Side-chain swaps in a minibinder against a histidine kinase-like ATPase domain

The site on this histidine kinase-like ATPase domain-containing protein from Aneurinibacillus poses a problem of mixed chemistry. Its helices expose aliphatic and aromatic side chains, while the neighboring loops carry acidic and basic ones. A binder has to cover the oily surface without leaving those charges cut off from water or a partner.

Target sequence: MLTYDFHNMAKENVKSYVELILRDLRSELSLQEECLLHYSLQLGIWEILINIIDHSPKAAANCHTHITIRWTDSDIVLKITNRDSGFDWRKCLMTGLPSPAQQRGRGLYIIQSISKHFTFDENGESANITFARK

The starting binder has 88 residues and meets the site with a helix and two strands.

Starting sequence: MSSGRIRRVRSDGYLFTEDLKTGTATLEPDPDAPDEFEPDPEELEPLIIFFIEYFYFLLEMYADDEEKKKALKKSIEDFKEELEKLRQ

Predicted structure:
């Protein structure tokens, strides 16, 4: 199991956070960079972190993002919890998909399309995202 | 190990190829796919959508490289055209 605690995430740091996580996953799972799973994890984790930053209340800029990553032979499961931040995964979906004319801002709908499962708790504080290892 | 200029990824009987120097990319049936492989449009559509979104991600990563951005925008257009054909 891998665990990450990020405080006060800023957009300029997201690339480094994504690579930190991917580096650890490559080491733990012997995951090759030249596979669709690595591409999916890279895009998915990036979209997750960007959505947290973009949709967090400004008054809670000092929020804490806790990430755990577990795996089986068939799945990689990320659990993301935004403690005491006012961030709400349900609201991200509600503000989510732009009009067909927009080229950006597709956020969590991308994650839904590339993941095996994407669920969140009743309060919208935690998300569980499953990627297939096949 | 990958070559320094060409990245190749196989998935669901398709071959994705990316030239890392130019940013050009293609998605085609994998010539080495098993003989029993039969393309499934329900599997192909999500793959095309995935790479479109991945190219948008790369546009942000290459904000200062206008030639790569131009190539990525063309790849996005090409993949969107394939997606539209698939949905007919």
């Amino acid at each position: 199991m891998l665990t990450y605690d990020f405080h006060n995430m800023a957009k300029e740091n997201v690339k480094s956070y994504v690579e930190l996580i991917l580096r650890d996953l490559r080491s733990e799972l012997s995951l090759q960079e030249e596979c669709l799973l690595h591409y999916s994890l890279q895009l998915g984790i990036w979209e997750i972190l960007i959505n947290i930053i973009d949709h967090s209340p400004k008054a809670a800029a000092n929020c804490h993002t806790h990430i755990t990553i577990r795996w089986t032979d068939s799945d990689i499961v990320l659990k993301i919890t935004n403690r005491d931040s006012g961030f709400d995964w349900r609201k991200c979906l509600m503000t989510g998909l732009p009009s067909p004319a927009q080229q950006r801002g597709r956020g969590l709908y991308i994650i839904q399309s590339i993941s095996k499962h994407f669920t969140f708790d009743e309060n919208g504080e935690s998300a569980n995202i499953t990627f297939a290892r096949k | 190990m990958s070559s320094g200029r060409i990245r190749r990824v196989r998935s669901d009987g398709y071959l994705f190829t990316e030239d890392l120097k130019t940013g050009t990319a293609t998605l085609e049936p994998d010539p080495d796919a098993p003989d029993e492989f039969e393309p499934d449009p329900e599997e192909l559509e999500p793959l095309i959508i995935f790479f479109i979104e991945y190219f948008y991600f790369l546009l942000e990563m290459y904000a200062d490289d206008e030639e790569k951005k131009k190539a990525l925008k063309k790849s996005i257009e090409d993949f969107k055209e394939e997606l539209e054909k698939l949905r007919q």

All structures here are computed, and the changes in binding estimated from them have not been checked by experiment. Every swap is made in the binder, and each design is compared with the baseline, the best design so far.

The first design makes the swap Tyr54Leu in the binder's helix, where the tyrosine lies against target Tyr39 and hydrogen bonds to target Gln42. It is predicted to bind worse. No reliable bound arrangement emerges, so the new contacts are unknown. Leucine lacks both the ring and the hydroxyl, and either may matter in these surroundings.

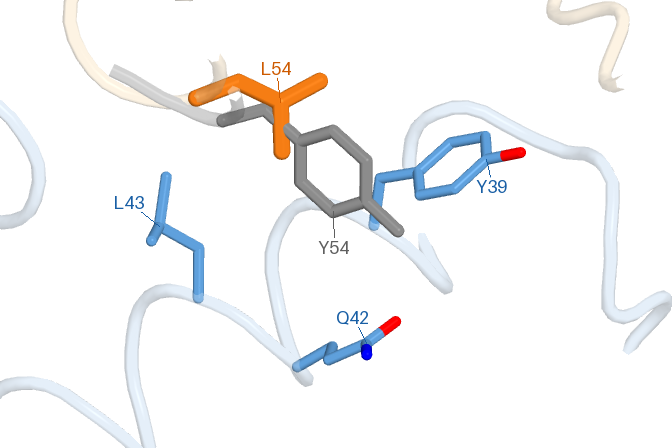
Tyr54Leu, with the old side chain in gray, the new one in orange, and target Tyr39, Gln42 and Leu43 in blue. These views use one predicted model apiece and draw its polar contacts as dashes; the description keeps to bonds found in a majority of the models.

Glu60Trp replaces a helix glutamate that touches target Trp46 and forms a salt bridge with target Arg104. The result is a predicted loss, with the binder's placement uncertain. Tryptophan cannot keep the charge pairing, and its bulk may be hard to fit beside the target's own indole ring.

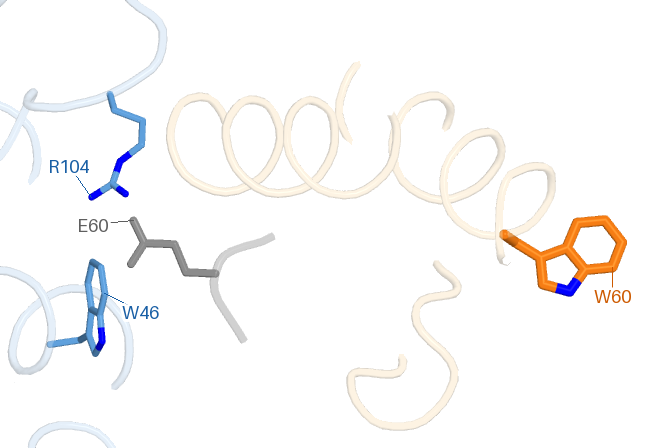
Glu60Trp laid onto the baseline pose, beside target Trp46 and Arg104.

The next design pairs Ser11Ala with Tyr54Leu. The serine, on the first strand, touches target Leu36, and the tyrosine meets target Tyr39 and Gln42. The pair is expected to hurt binding and yields no dependable complex. Tyr54Leu was already unfavorable alone and could account for this, leaving the alanine's effect open.

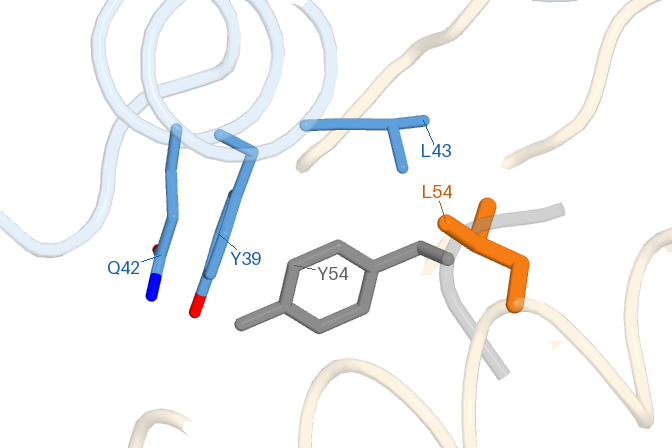
The Tyr54Leu swap near target Tyr39, Gln42 and Leu43.

Phe50Glu and Glu53Trp change adjacent turns of the helix. The phenylalanine nestles among target Leu36, Tyr39, Ser40, Leu43 and Ile114, while the glutamate touches target Ile110 and pairs with target Arg106. This design is predicted to bind more weakly, and its contacts cannot be read with confidence. A carboxylate on an oily patch is costly to strip of water, and the tryptophan gives up a salt bridge, so either swap could be responsible.

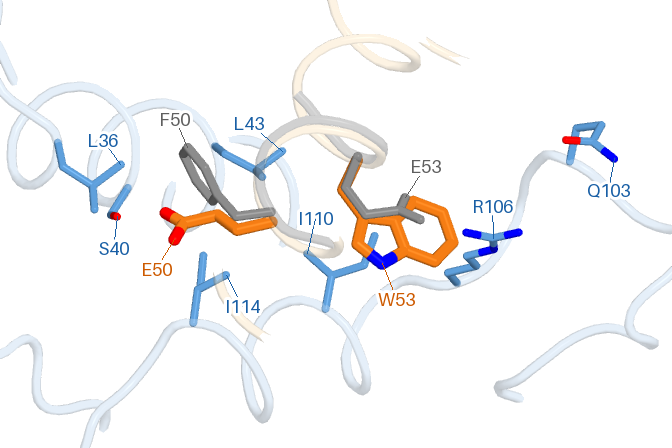
Phe50Glu and Glu53Trp overlaid on the baseline pose, with target residues including Leu36, Leu43, Arg106 and Ile110.

Tyr54Phe with Phe57Tyr effectively moves a hydroxyl one turn along the helix. Binder Tyr54 hydrogen bonds to target Gln42, and binder Phe57 rests on target Gln42 and Trp46. The exchange is predicted to impair binding. The model settles on no clear pose, but keeping both rings appears insufficient. The cost may come from removing one hydroxyl, burying the other, or both.

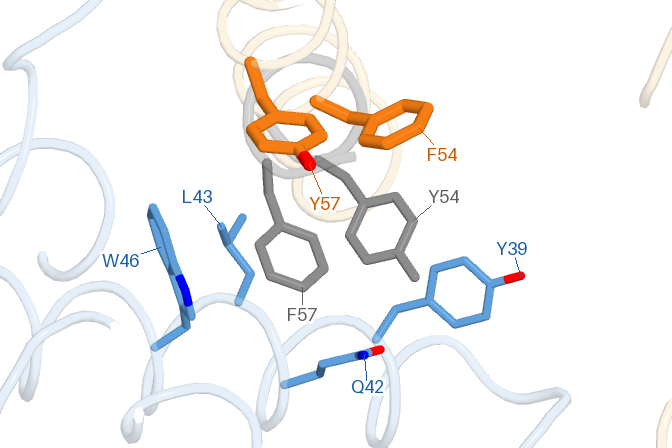
Tyr54Phe and Phe57Tyr placed on the baseline pose, among target Tyr39, Gln42, Leu43 and Trp46.

Ser2Glu alters a loop residue with no lasting target contact, and the accompanying Phe50Met replaces the ring that sits among target Leu36, Leu43 and Ile114. Together they give a predicted loss, without a trustworthy bound structure. Methionine is hydrophobic but flexible, and may fill this patch less well than a flat ring, although the added charge is not tested separately.

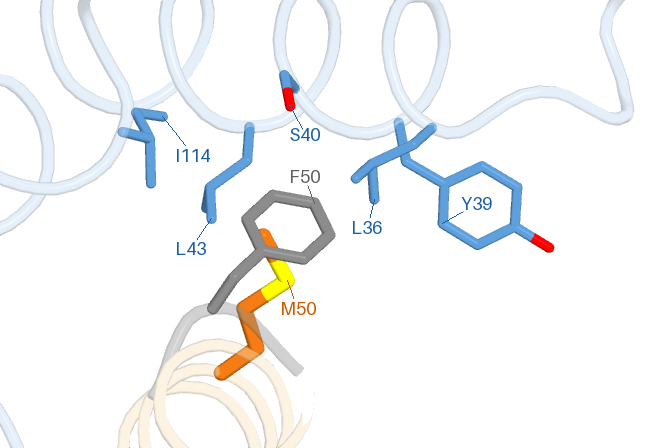
Phe50Met superimposed on the baseline pose, with target Leu36, Tyr39, Ser40, Leu43 and Ile114.

Leu47Arg changes a helix residue that leans on target Leu36. It is predicted to bind worse. Where the arginine would go is unresolved, but a long, charged side chain is probably a poor substitute in a contact between two leucines.

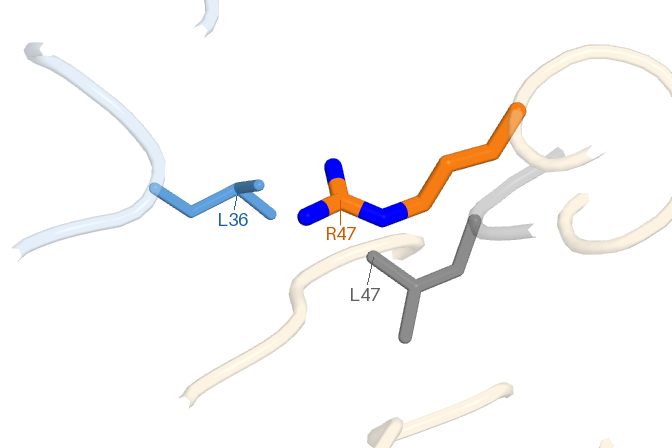
Leu47Arg laid onto the baseline pose, next to target Leu36.

Phe16Val and Phe50Leu replace two aromatics with smaller aliphatic residues. Binder Phe16 reaches target Tyr39 from the second strand, and binder Phe50 covers that tyrosine and its hydrophobic neighbors. The combination is expected to hurt binding, and the binder finds no well-defined position. Lost volume around target Tyr39 is a plausible cause. The starting design remains the baseline.

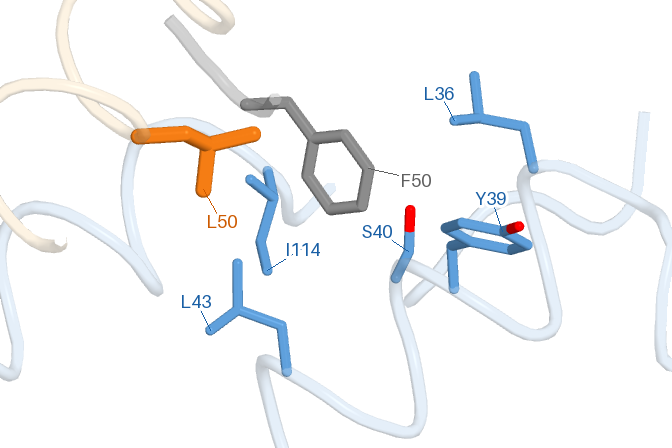
Phe50Leu overlaid on the baseline pose, among target Leu36, Tyr39, Ser40, Leu43 and Ile114.

Ser11Ala now appears alone, removing the hydroxyl from the strand residue that touches target Leu36. This design is predicted to bind better. The alanine only grazes that leucine, while binder Arg7 gains a salt bridge with target Glu33. A small nonpolar group may suit the leucine's surroundings or let the strand settle differently. Ala11 is carried into the new baseline.

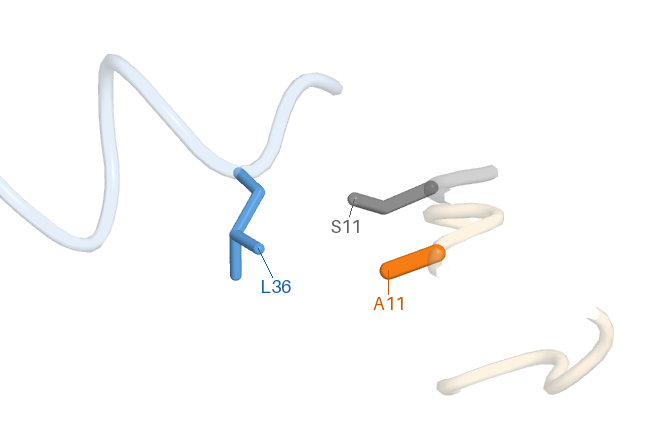
Ser11Ala beside target Leu36.

Val9Phe comes with Leu27Pro. The valine, on the first strand, contacts target Glu34, Cys35, Leu36 and Tyr39, whereas the leucine, on the third, has no persistent target partner. The outcome is a large predicted loss, with no credible pose to inspect. Phenylalanine may crowd the valine's niche, and proline, which lacks a backbone amide hydrogen, may disrupt the binder's sheet.

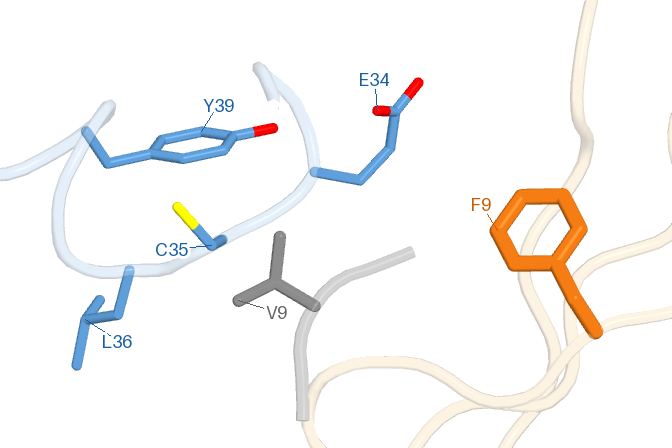
Val9Phe placed on the baseline pose, with target Glu34, Cys35, Leu36 and Tyr39.

Phe16Val, by itself, shortens the second-strand residue that rests against target Tyr39. It is predicted to bind far more weakly. The complex is too uncertain to describe, but here the effect belongs to a single swap. Valine probably cannot reach as far as the ring, which may also support the binder's own fold.

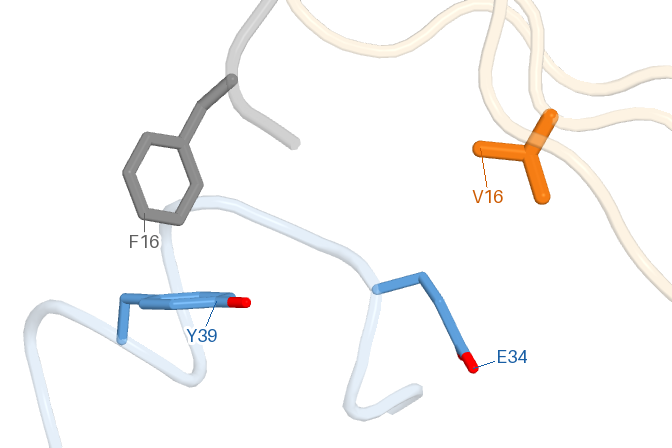
Phe16Val superimposed on the baseline pose, near target Glu34 and Tyr39.

Glu53Arg and Tyr56Gln both lie in the helix. The glutamate pairs with target Arg106 and touches target Ile110, though it also sits near the like charge of target Glu47. The tyrosine contacts target Gln103. The pair is predicted to impair binding severely and leaves the docking unresolved. Repulsion from target Arg106 may outweigh any attraction to target Glu47, and losing the tyrosine ring could add to the cost.

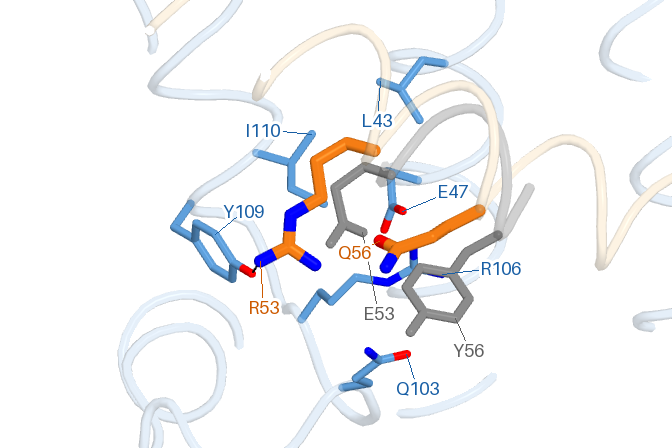
Glu53Arg and Tyr56Gln, with target residues including Glu47, Gln103, Arg106 and Ile110.

Thr24Glu changes a third-strand residue with no regular target contact, and Ile49Leu changes a helix residue that just brushes target Ile110. The result is a predicted gain. Neither new side chain holds a contact with the target. Elsewhere, binder Arg10 gains a salt bridge and a backbone-to-backbone hydrogen bond with target Glu34. Binder Arg7 and Val9 come away from that glutamate, and Arg7 loses its bridge to target Glu33. The strand's new fit may help, but the contacts do not explain how either swap produces it. Both join the baseline.

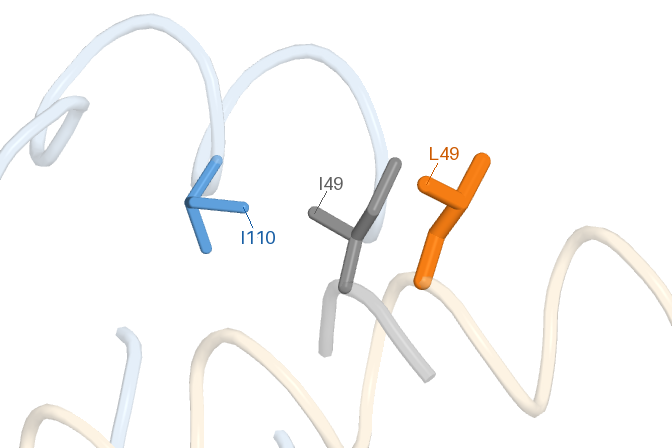
Ile49Leu near target Ile110.

The next design combines Arg7Pro, Glu53Pro and Glu60Gln. In the baseline, binder Arg7 lies on target Tyr39, binder Glu53 engages target Arg106 and Ile110, and binder Glu60 skims target Trp46. It is predicted to bind much worse, and no reliable interface forms in the model. Prolines within a strand and a helix likely disturb both backbones, and a salt bridge is forfeited too, though the three effects cannot be separated.

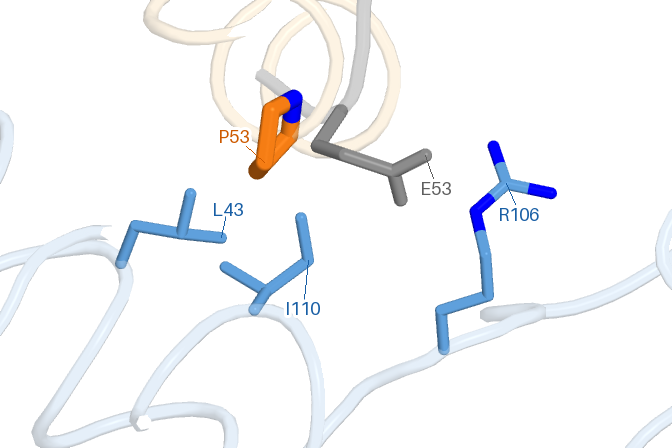
Glu53Pro laid onto the baseline pose, beside target Leu43, Arg106 and Ile110.

Tyr54Leu is tried on the current baseline, where the tyrosine presses against target Tyr39 and Gln42 and hydrogen bonds to the latter. The swap is expected to hurt binding greatly. The leucine's contacts cannot be assigned, but with its present neighbors this position seems to depend on the tyrosine's reach or its hydrogen bond.

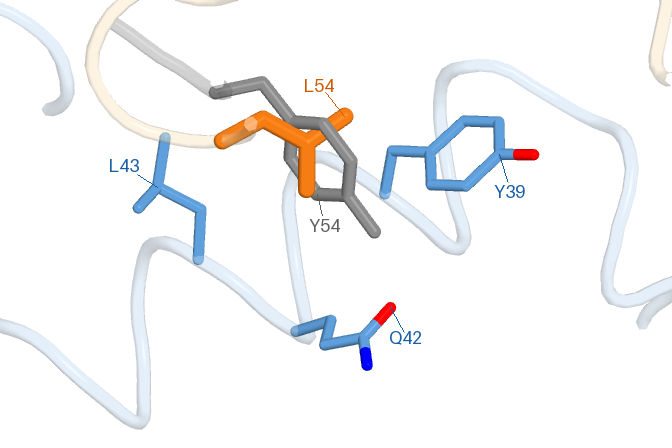
Tyr54Leu with target Tyr39, Gln42 and Leu43.

Glu18Gln neutralizes a second-strand residue that hydrogen bonded to target Tyr39 in the starting design but has no stable partner on the target now. It is predicted to improve binding. The glutamine likewise makes no lasting contact. Binder Arg7 and Val9 return to target Glu34, the arginine forming a salt bridge, and they release target Tyr39 and Leu36, respectively. The backbone hydrogen bond from binder Arg10 is also lost. Less negative charge on the sheet may ease its approach to the target's acidic loop. Gln18 is kept.

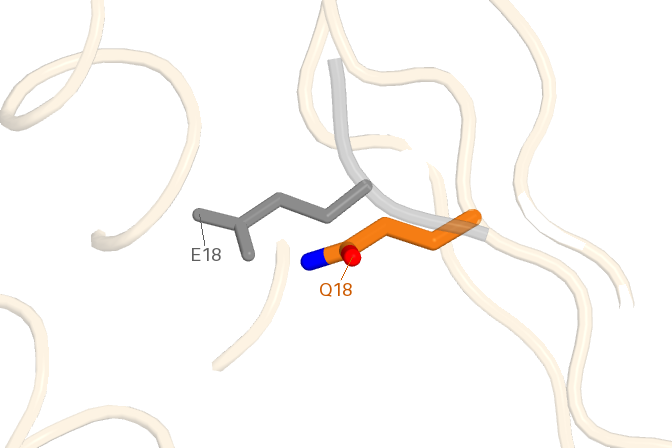
Glu18Gln, with no target residue near enough to be drawn.

Asp12Glu, Tyr54Leu and Phe57Met are made together. The loop aspartate lightly touches target Lys134, the tyrosine meets target Tyr39 and hydrogen bonds to target Gln42, and the phenylalanine covers target Gln42, Leu43 and Trp46. This design is predicted to bind more tightly, and all three swaps are kept. Binder Glu12 still only grazes the lysine, Leu54 keeps target Tyr39 without the hydrogen bond, and Met57 inherits the phenylalanine's partners. Binder Arg7 shifts from target Glu34 back to Tyr39, Val9 regains target Leu36, and Arg10 recovers its backbone bond, while binder Phe51 leaves target Tyr39.

Tyr54Leu was a predicted loss in each earlier design that contained it, so its effect appears to depend on context. A flexible methionine one turn away may let the helix settle around the shorter leucine. However, Glu12 and Gln18 were also absent from those designs, and no variant isolates the cause.

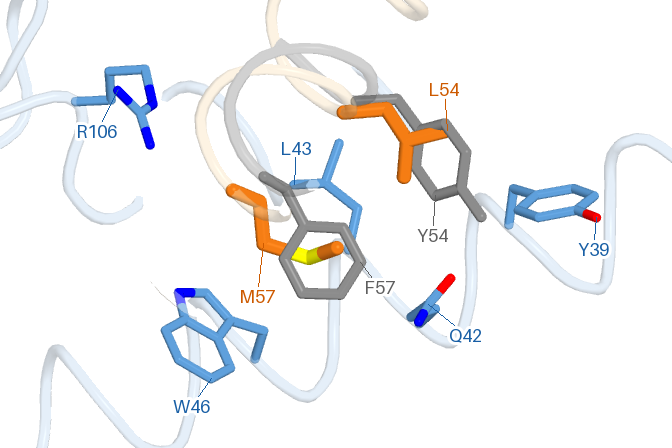
Phe57Met and Tyr54Leu among target Tyr39, Gln42, Leu43, Trp46 and Arg106.

This last design is the best overall. It carries Ser11Ala, Asp12Glu, Glu18Gln, Thr24Glu, Ile49Leu, Tyr54Leu and Phe57Met, has a confidently modeled interface, and is predicted to bind far better than the start.

Final sequence: MSSGRIRRVRAEGYLFTQDLKTGEATLEPDPDAPDEFEPDPEELEPLILFFIELFYMLLEMYADDEEKKKALKKSIEDFKEELEKLRQ

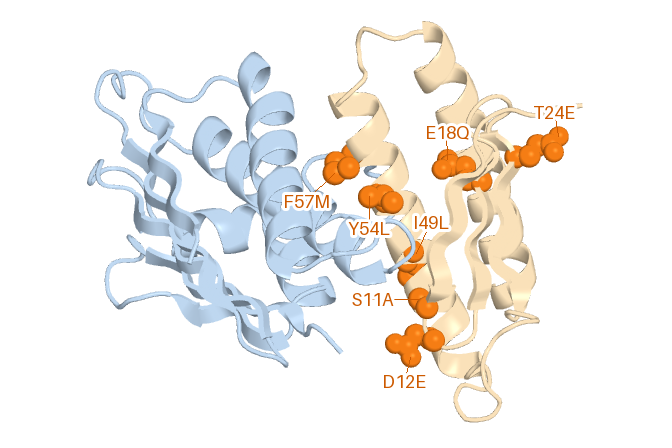
The whole final complex, with the target in pale blue, the binder in pale orange, and side chains that differ from the start as orange spheres.

For this target, the predictions favor a hydrophobic helix face centered on binder Phe50, whose ring covers target Leu36, Tyr39, Ser40, Leu43 and Ile114. Binder Leu47 extends that face toward target Leu36. In the other direction, binder Leu54 and Met57, favored when introduced together, cover target Tyr39, Gln42, Leu43 and Trp46, and binder Met61 and Tyr62 reach target Lys15. An acidic side chain at binder position 53 complements target Arg106.

On the binder's sheet, the predictions favor compact nonpolar residues at positions 9 and 11, a backbone at position 10 that can hydrogen bond to target Glu34, and a neutral amide over an acid at 18. They also favor phenylalanine over valine at 16, although that ring is not among the final contacts. They argue against charge at binder positions 47 and 50, smaller replacements for Phe50, loss of the acid at 53, prolines in the strands or helix, and shortening Tyr54 on its own. Of these cautions, only those at positions 47 and 54 rest on single swaps, and the others are inferred from combined changes.